# Mutations in a minibinder against an HPt domain-containing protein from Archangiaceae

Target sequence: MQDDAAPALDMEHLSRLRELGDSGSSGALARMFHRYLDSIPPQLVRMREAVEKADTSRLAREAHDLAGSSAVYGLPRLRQCCLALEALAKNKTEDVPGTLMAEVERAFEEARPLVLAELPLEG

Starting binder sequence: NRREEERRLRRRLRRLRALLSEFREIWRRWGRSSPARETLEEMMALVRRAIAALARRLEAVRRQ

This is the structural model for those sequences.
Amino acid sequence: MQDDAAPALDMEHLSRLRELGDSGSSGALARMFHRYLDSIPPQLVRMREAVEKADTSRLAREAHDLAGSSAVYGLPRLRQCCLALEALAKNKTEDVPGTLMAEVERAFEEARPLVLAELPLEG
Amino acid sequence: NRREEERRLRRRLRRLRALLSEFREIWRRWGRSSPARETLEEMMALVRRAIAALARRLEAVRRQ
């Protein structure tokens, strides 16, 4: 099926988004990405709490939201992990394993420096 | 040179329109209560503005 080695940052997707700079402020794109990155740590905290409390409904909802936003910003590894976590959370016959949650956290940690390198804030 | 610019503009428009279509699909799946909805709306607005600007430029090039 799909290769499990999805990249942390989709450069083809980013290339398409960069075309927005030709028609507007390129700084707006960088600011949007930075706001997005800043929004993720609190969301990961809520997801980790949901795992610890076995709150599978909250976990599925949070994972669904993060999978969606990561597709918008071109973070396919993070999206892949979030979709897997959402699917597991919806299967109420299993504990949600901490290893999947750790993989979500790791996927973000891998993506963040790549985004910062490609889209630095400019004066 | 004019034909090269026209080809470049058509390619960019095609890519951005495909991107907007991908975003519309994500929008449909998210529903109205997602907290990330504002982020997608901002991104889609940027894409729509870029498409409109490129379409106007393509039309101007074609009329030369």

All structures and changes in binding described here were predicted by computation, and none was measured.

## Glu42 to Asp

Glu42, in the binder's second helix, lay against target Met32 and formed a salt bridge with target Arg35. The Asp mutant ranked level with the starting design, which remained the reference. The shorter acid kept the salt bridge but left Met32, a loss perhaps offset by a new contact between binder Leu46 and target Ser25.

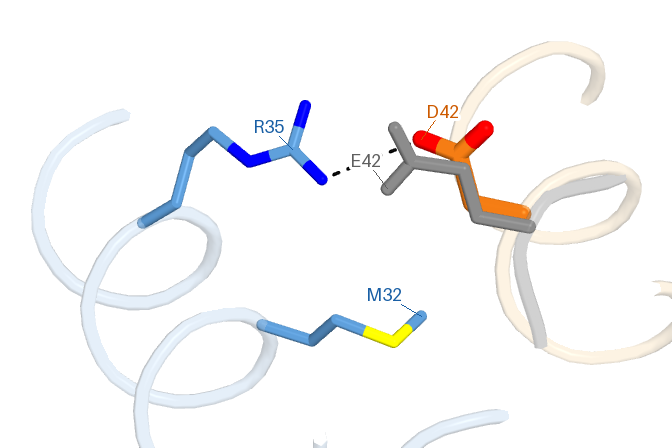
Glu42 to Asp near target Met32 and Arg35, with the old side chain gray, the new one orange and target residues blue. Here and below, any dashes link polar atoms that lie close in one sampled model; only those that persist from model to model count as bonds in the text.

## Phe23 to Leu

In the binder's first helix, Phe23 touched target His13, Leu17 and Val72. Replacing it with Leu left the ranking essentially unchanged, and the reference stood. Leu reached only Val72, but contacts appeared elsewhere, including binder Ala36 with target Ser69, and may have compensated.

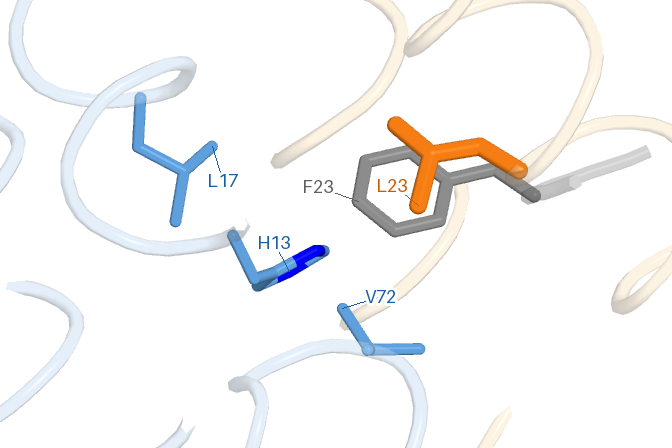
Phe23 to Leu, with target His13, Leu17 and Val72.

## Leu19 to Asn and Met43 to Trp

Binder Leu19, in the first helix, rested on target Arg16 and Leu17. Met43, in the second, sat among target Leu17, Leu29, Met32, Val72 and Tyr73. The mutant ranked far lower and was dropped. No reliable complex was predicted, so the cause was uncertain: Asn could have removed useful nonpolar surface, or Trp could have overfilled a hydrophobic pocket.

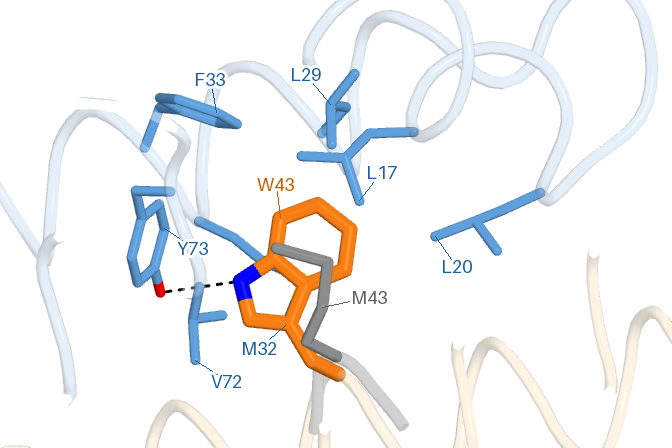
Met43 to Trp among target Leu17, Leu20, Leu29, Met32, Phe33, Val72 and Tyr73.

## Leu54 to Tyr

Leu54, late in the binder's second helix, had no consistent contact with the target. With Tyr there, the design ranked about the same and was not kept. Tyr hydrogen-bonded to the backbone of target Glu19 and touched Ser23, but such peripheral contacts, competing with water, probably added little.

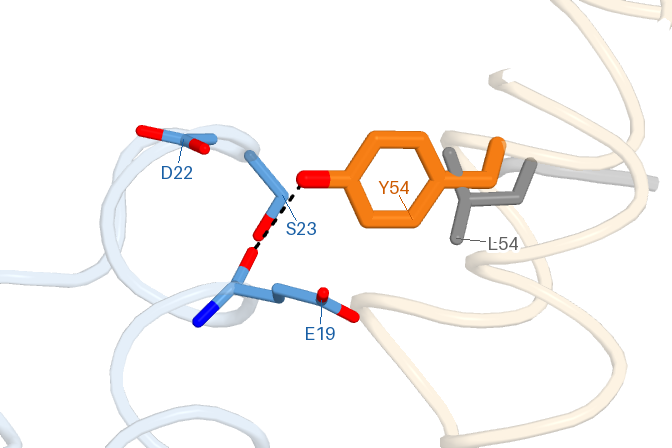
Leu54 to Tyr, with target Glu19, Asp22 and Ser23.

## Leu19 to Lys and Glu22 to Val

Binder Leu19 lay over target Arg16 and Leu17, and nearby binder Glu22 formed a salt bridge with that same arginine. This pair ranked far below the reference and was discarded. The binder could not be placed with confidence. Adding a positive charge near Arg16 while removing its acidic partner may have been responsible, although the mutations were not separated.

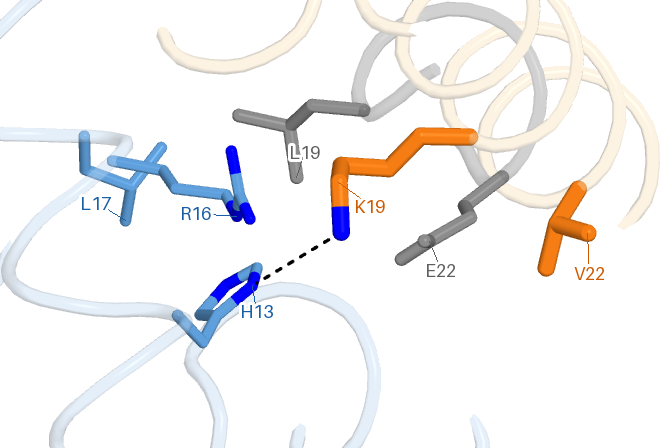
Leu19 to Lys and Glu22 to Val, with target His13, Arg16 and Leu17.

## Val47 to Ala

From the binder's second helix, Val47 leaned on target Leu20. Trimming it to Ala made no clear difference to the ranking, so Val stayed. Ala only grazed Leu20, but binder Leu19 now touched that residue and may have made up the loss.

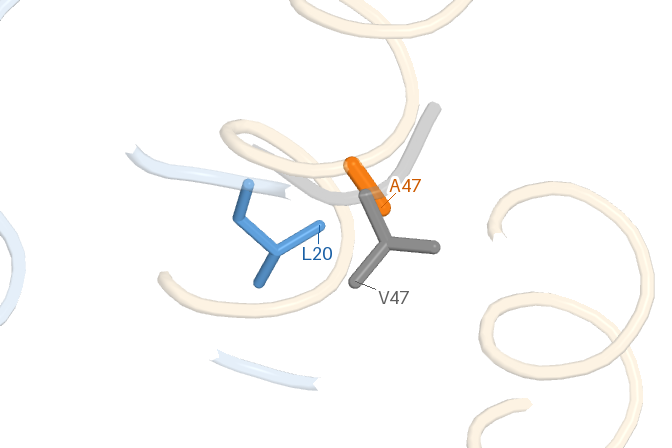
Val47 to Ala beside target Leu20.

## Glu22 to Ala and Thr39 to Gly

Binder Glu22 paired with target Arg16, while Thr39, early in the binder's second helix, touched target Tyr73. The mutant held roughly the same rank, and the reference was retained. Ala made no lasting contact, and Gly merely brushed target Met32 and Tyr73. Neither original side chain seemed essential in this setting.

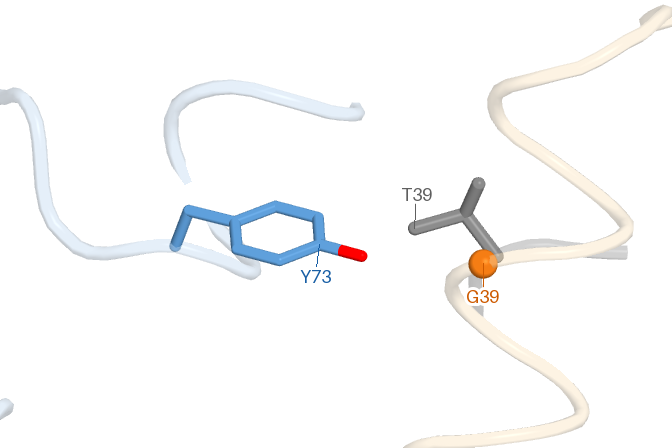
Thr39 to Gly beside target Tyr73.

## Thr39 to Phe and Leu40 to Ile

Binder Thr39 and Leu40 lay side by side, against target Tyr73 and Val72 respectively. The mutant ranked higher and became the reference. Phe39 spread across target Arg35, Tyr36, Ser39 and Tyr73, with a backbone hydrogen bond to Tyr73. Ile40 stayed on Val72, and binder Ala36 gained contact with target Asp65. A ring plausibly suited this partly aromatic patch, but neither mutation was tested alone.

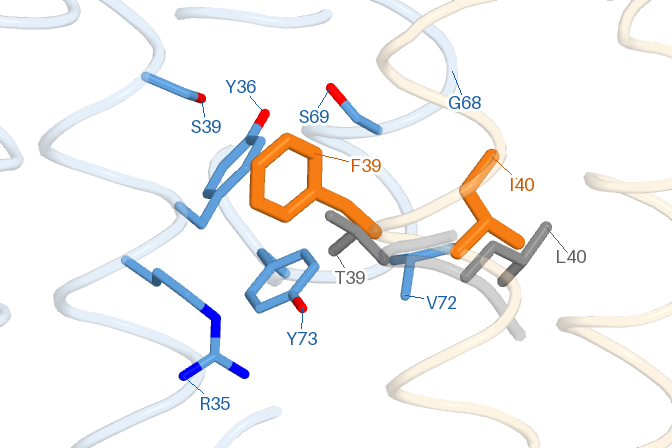
Thr39 to Phe and Leu40 to Ile, with target Arg35, Tyr36, Ser39, Gly68, Ser69, Val72 and Tyr73.

## Glu22 to Asp and Glu42 to Lys

Binder Glu22 and Glu42 formed salt bridges with target Arg16 and Arg35 respectively, and Glu42 also touched Met32. Together the mutations ranked lower and were set aside. Asp22 scarcely reached Arg16, and Lys42 scarcely reached Met32. The lost charge pairs, or a positive charge near Arg35, could explain the decline.

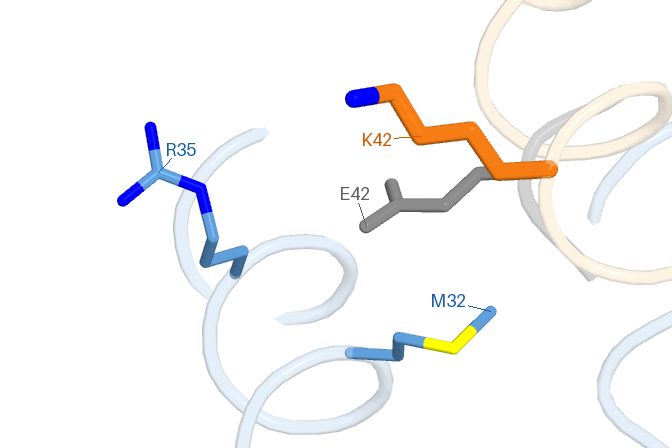
Glu42 to Lys, with target Met32 and Arg35.

## Ile40 to Ser

The binder's recently acquired Ile40 sat against target Val72. Ser at this position ranked lower, so Ile was kept. Ser made only glancing contact with target Ser69, Val72 and Tyr73, and gains elsewhere did not rescue it. A small polar side chain probably covered the valine less well than Leu or Ile.

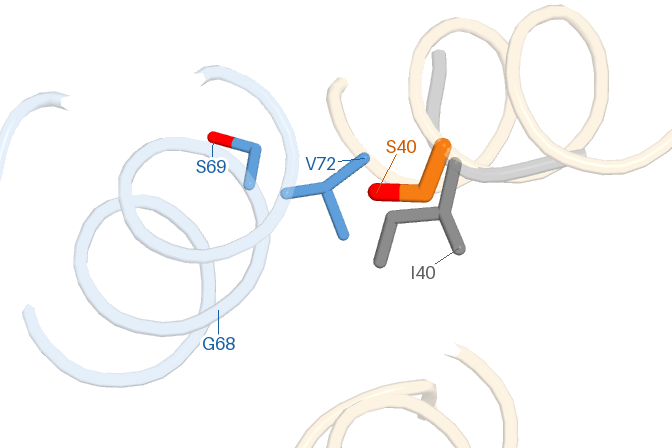
Ile40 to Ser, with target Gly68, Ser69 and Val72.

## Arg12 to Lys and Ala50 to Lys

Arg12, in the binder's first helix, hydrogen-bonded to the backbone of target Glu19, and Ala50, in the second, touched target Leu20. The mutant ranked alongside the reference without replacing it. Lys12 had no persistent partner, whereas Lys50 still met Leu20, presumably through its hydrocarbon stem. The hydrogen bond appeared dispensable.

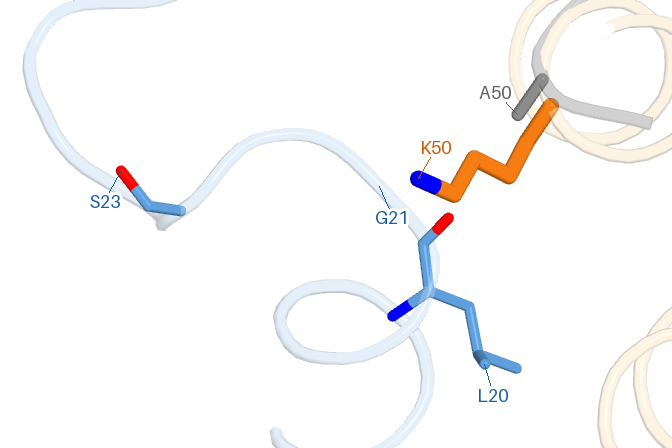
Ala50 to Lys, with target Leu20, Gly21 and Ser23.

## Leu46 to Phe

Leu46, midway along the binder's second helix, bridged target Leu20 and Met32. The ranking hardly moved with Phe, and the mutation was not carried forward here. The ring additionally reached target Leu29, and binder Met43 picked up target Phe33. There was evidently room for it, but the extra contacts brought no clear predicted gain.

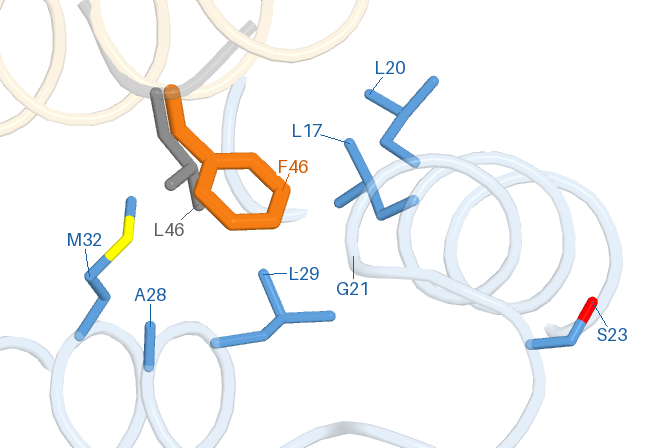
Leu46 to Phe, with target Leu17, Leu20, Gly21, Ser23, Ala28, Leu29 and Met32.

## Leu19 to Phe and Phe23 to Tyr

In the reference, binder Leu19 touched target Arg16, and binder Phe23 touched target His13, Leu17 and Val72. The mutant ranked much the same and was not adopted. Phe19 extended to His13 and Leu17, while Tyr23 added hydrogen bonds to His13 and the Val72 backbone. Binder Ile26 and Met43, however, lost contact with target Gly68 and Leu29 respectively, perhaps cancelling the gains.

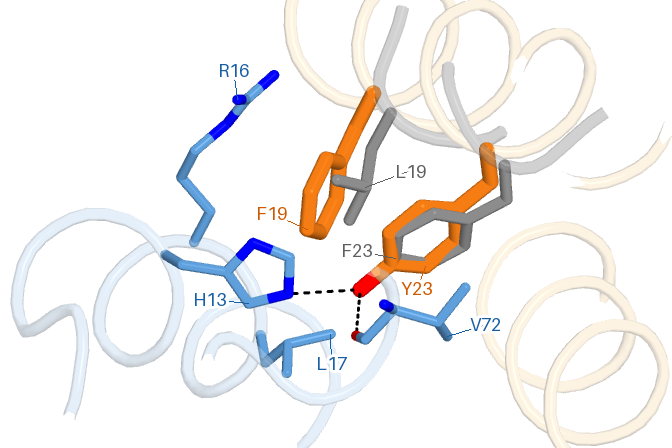
Leu19 to Phe and Phe23 to Tyr, with target His13, Arg16, Leu17 and Val72.

## Arg12 to Thr

Binder Arg12 donated a hydrogen bond to the backbone of target Glu19. Thr neither raised nor lowered the rank appreciably, and Arg remained. Thr simply rested against Glu19, again suggesting that this edge of the interface depended little on the hydrogen bond.

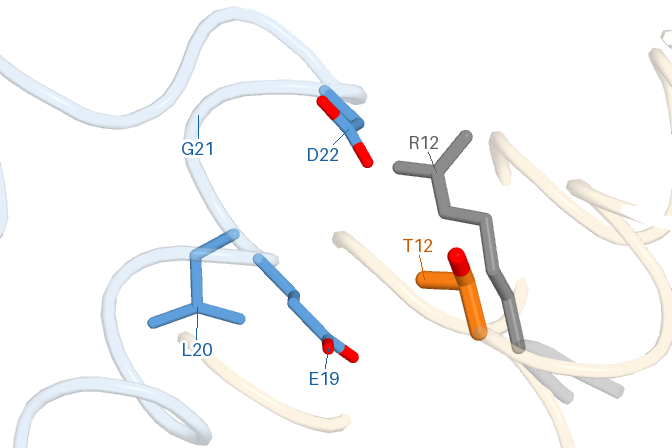
Arg12 to Thr, with target Glu19, Leu20, Gly21 and Asp22.

## Glu22 to Ile and Glu42 to Ile

Binder Glu22 was paired with target Arg16, and binder Glu42 with target Arg35 while also touching Met32. The double Ile mutant ranked lower, leaving the reference in place. Ile22 only skimmed target His13 and Arg16, and Ile42 found no stable contact. Binder Phe39 also slipped off target Tyr36. The salt bridges had seemingly been given up without useful packing in return.

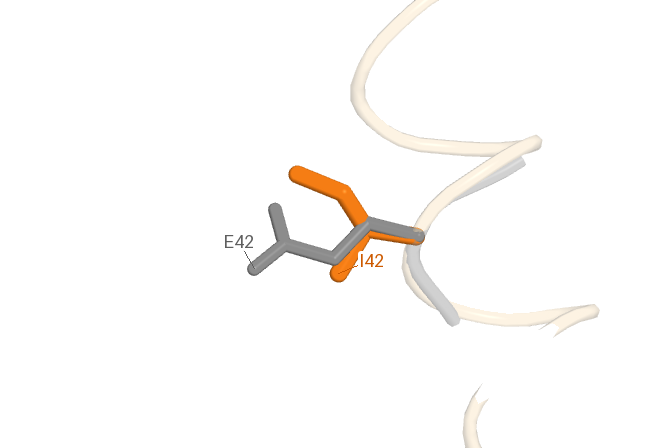
Glu42 to Ile, with the old binder laid onto the new pose and no target residue near enough to be drawn.

## Trp30 to His

Trp30, in the loop between the binder's helices, lay on target His64, Asp65 and Gly68. The His mutant ranked higher and took over as the reference. His30 touched His64 and hydrogen-bonded to its backbone. Binder Arg29 also gained a backbone hydrogen bond with His64, and binder Arg12 a salt bridge with target Asp22. The smaller, more polar ring probably let the loop settle better against this polar surface.

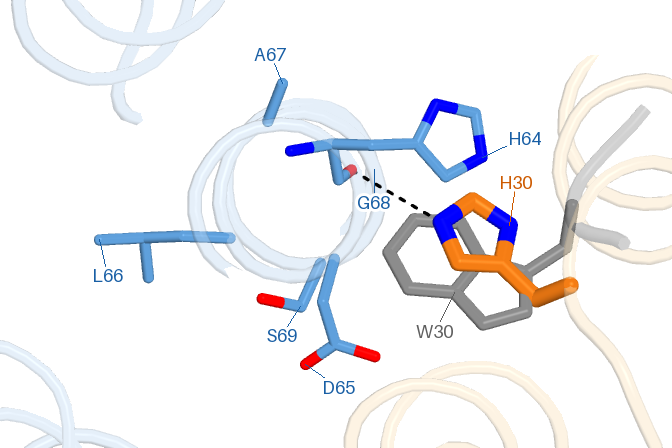
Trp30 to His, with target His64, Asp65, Leu66, Ala67, Gly68 and Ser69.

## Glu42 to Ile and Met43 to Phe

Binder Glu42 engaged target Met32 and Arg35, while binder Met43 nestled among target Leu17, Met32, Val72 and Tyr73. This mutant ranked far lower and went no further. Ile42 made only marginal contact. Phe43 additionally reached target Leu20 and Leu29, but binder Phe39 lost its backbone hydrogen bond to Tyr73. A rigid ring may have displaced the helix where flexible Met had fitted.

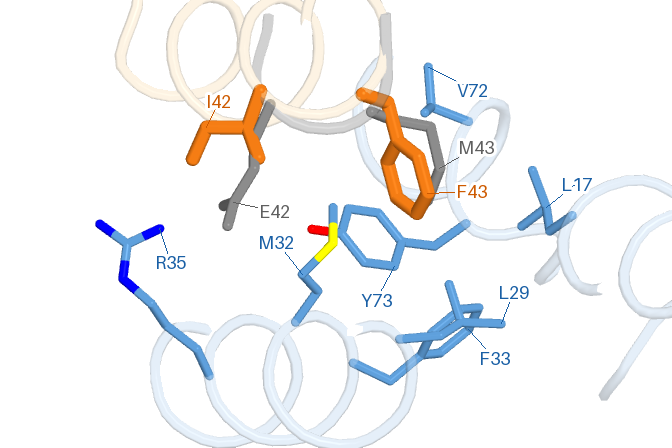
Met43 to Phe and Glu42 to Ile, with target Leu17, Leu29, Met32, Phe33, Arg35, Val72 and Tyr73.

## Met43 to Phe and Ala50 to Leu

Binder Met43 occupied the pocket formed by target Leu17, Met32, Val72 and Tyr73, and binder Ala50 touched target Leu20. The combination ranked lower and was not retained. Phe43 added target His13 and Phe33, and Leu50 stayed on Leu20, but binder Leu46 lost Leu20 and binder Arg12 lost its salt bridge. Every mutant with a ring at position 43 had ranked lower, which suggested crowding, though each carried a second mutation.

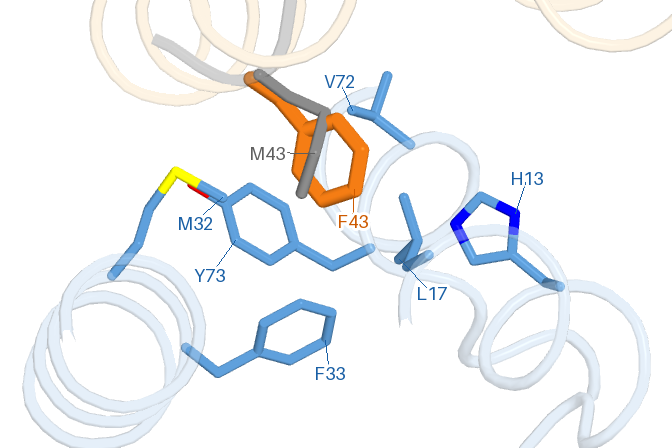
Met43 to Phe, with target His13, Leu17, Met32, Phe33, Val72 and Tyr73.

## Glu42 to Ile and Leu46 to Phe

Binder Glu42 touched target Met32 and paired with Arg35. A helical turn away, binder Leu46 touched target Leu20 and Met32. The mutant ranked higher and became the reference. Ile42 gave up the salt bridge but rested on Met32, and Phe46 covered Leu20, Leu29 and Met32. Phe46 alone had been neutral in an earlier reference, and Ile42 had appeared only in lower-ranking pairs, so the two may have worked jointly as a continuous nonpolar surface around Met32.

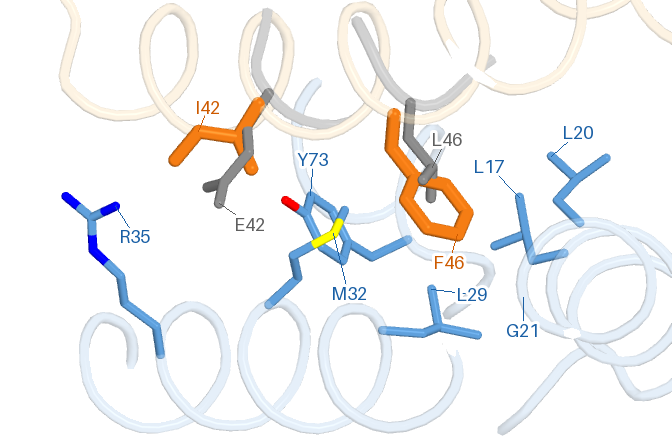
Leu46 to Phe and Glu42 to Ile, with target Leu17, Leu20, Gly21, Leu29, Met32, Arg35 and Tyr73.

## The resulting design and what the predictions favored

That last mutant was the best overall, ranking far higher than the start with a confidently predicted interface. It carried Trp30 to His, Thr39 to Phe, Leu40 to Ile, Glu42 to Ile and Leu46 to Phe.

Final binder sequence: NRREEERRLRRRLRRLRALLSEFREIWRRHGRSSPAREFIEIMMAFVRRAIAALARRLEAVRRQ

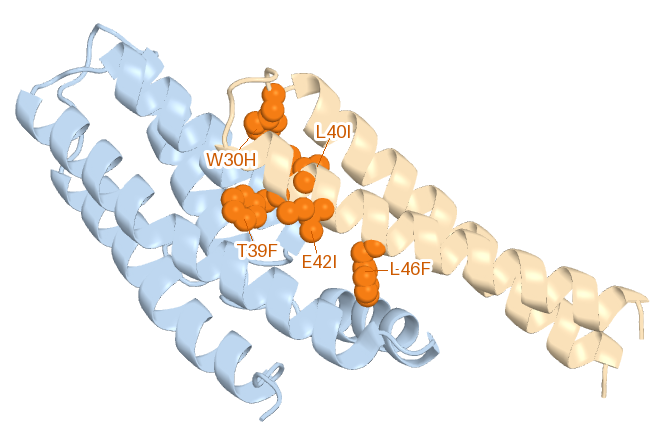
The whole final complex, with the target pale blue, the binder pale orange and side chains that differ from the start as orange spheres.

The predictions favored a hydrophobic second helix covering target Leu17, Leu20, Leu29, Met32, Phe33, Val72 and Tyr73. On the binder, this meant flexible Met at 43, an aromatic ring at 39 against target Tyr36 and Tyr73, a branched nonpolar residue at 40 against target Val72, and Ile42 together with Phe46 over target Met32. Binder Phe23 and Ile26 also covered Val72. In the loop, His30 was preferred to Trp, hydrogen-bonding to the backbone of target His64.

Binder positions 12, 23, 47 and 54 tolerated the changes tried. Individual salt bridges appeared negotiable, and in the final model binder Glu38 paired with target Arg35. The predictions disfavored Ser at 40 and, with the caution due to paired mutations, aromatic rings at 43, polar or positive residues at 19, and the simultaneous replacement of Glu22 and Glu42. Added contacts alone were a poor guide to predicted binding, especially when neighboring ones were lost.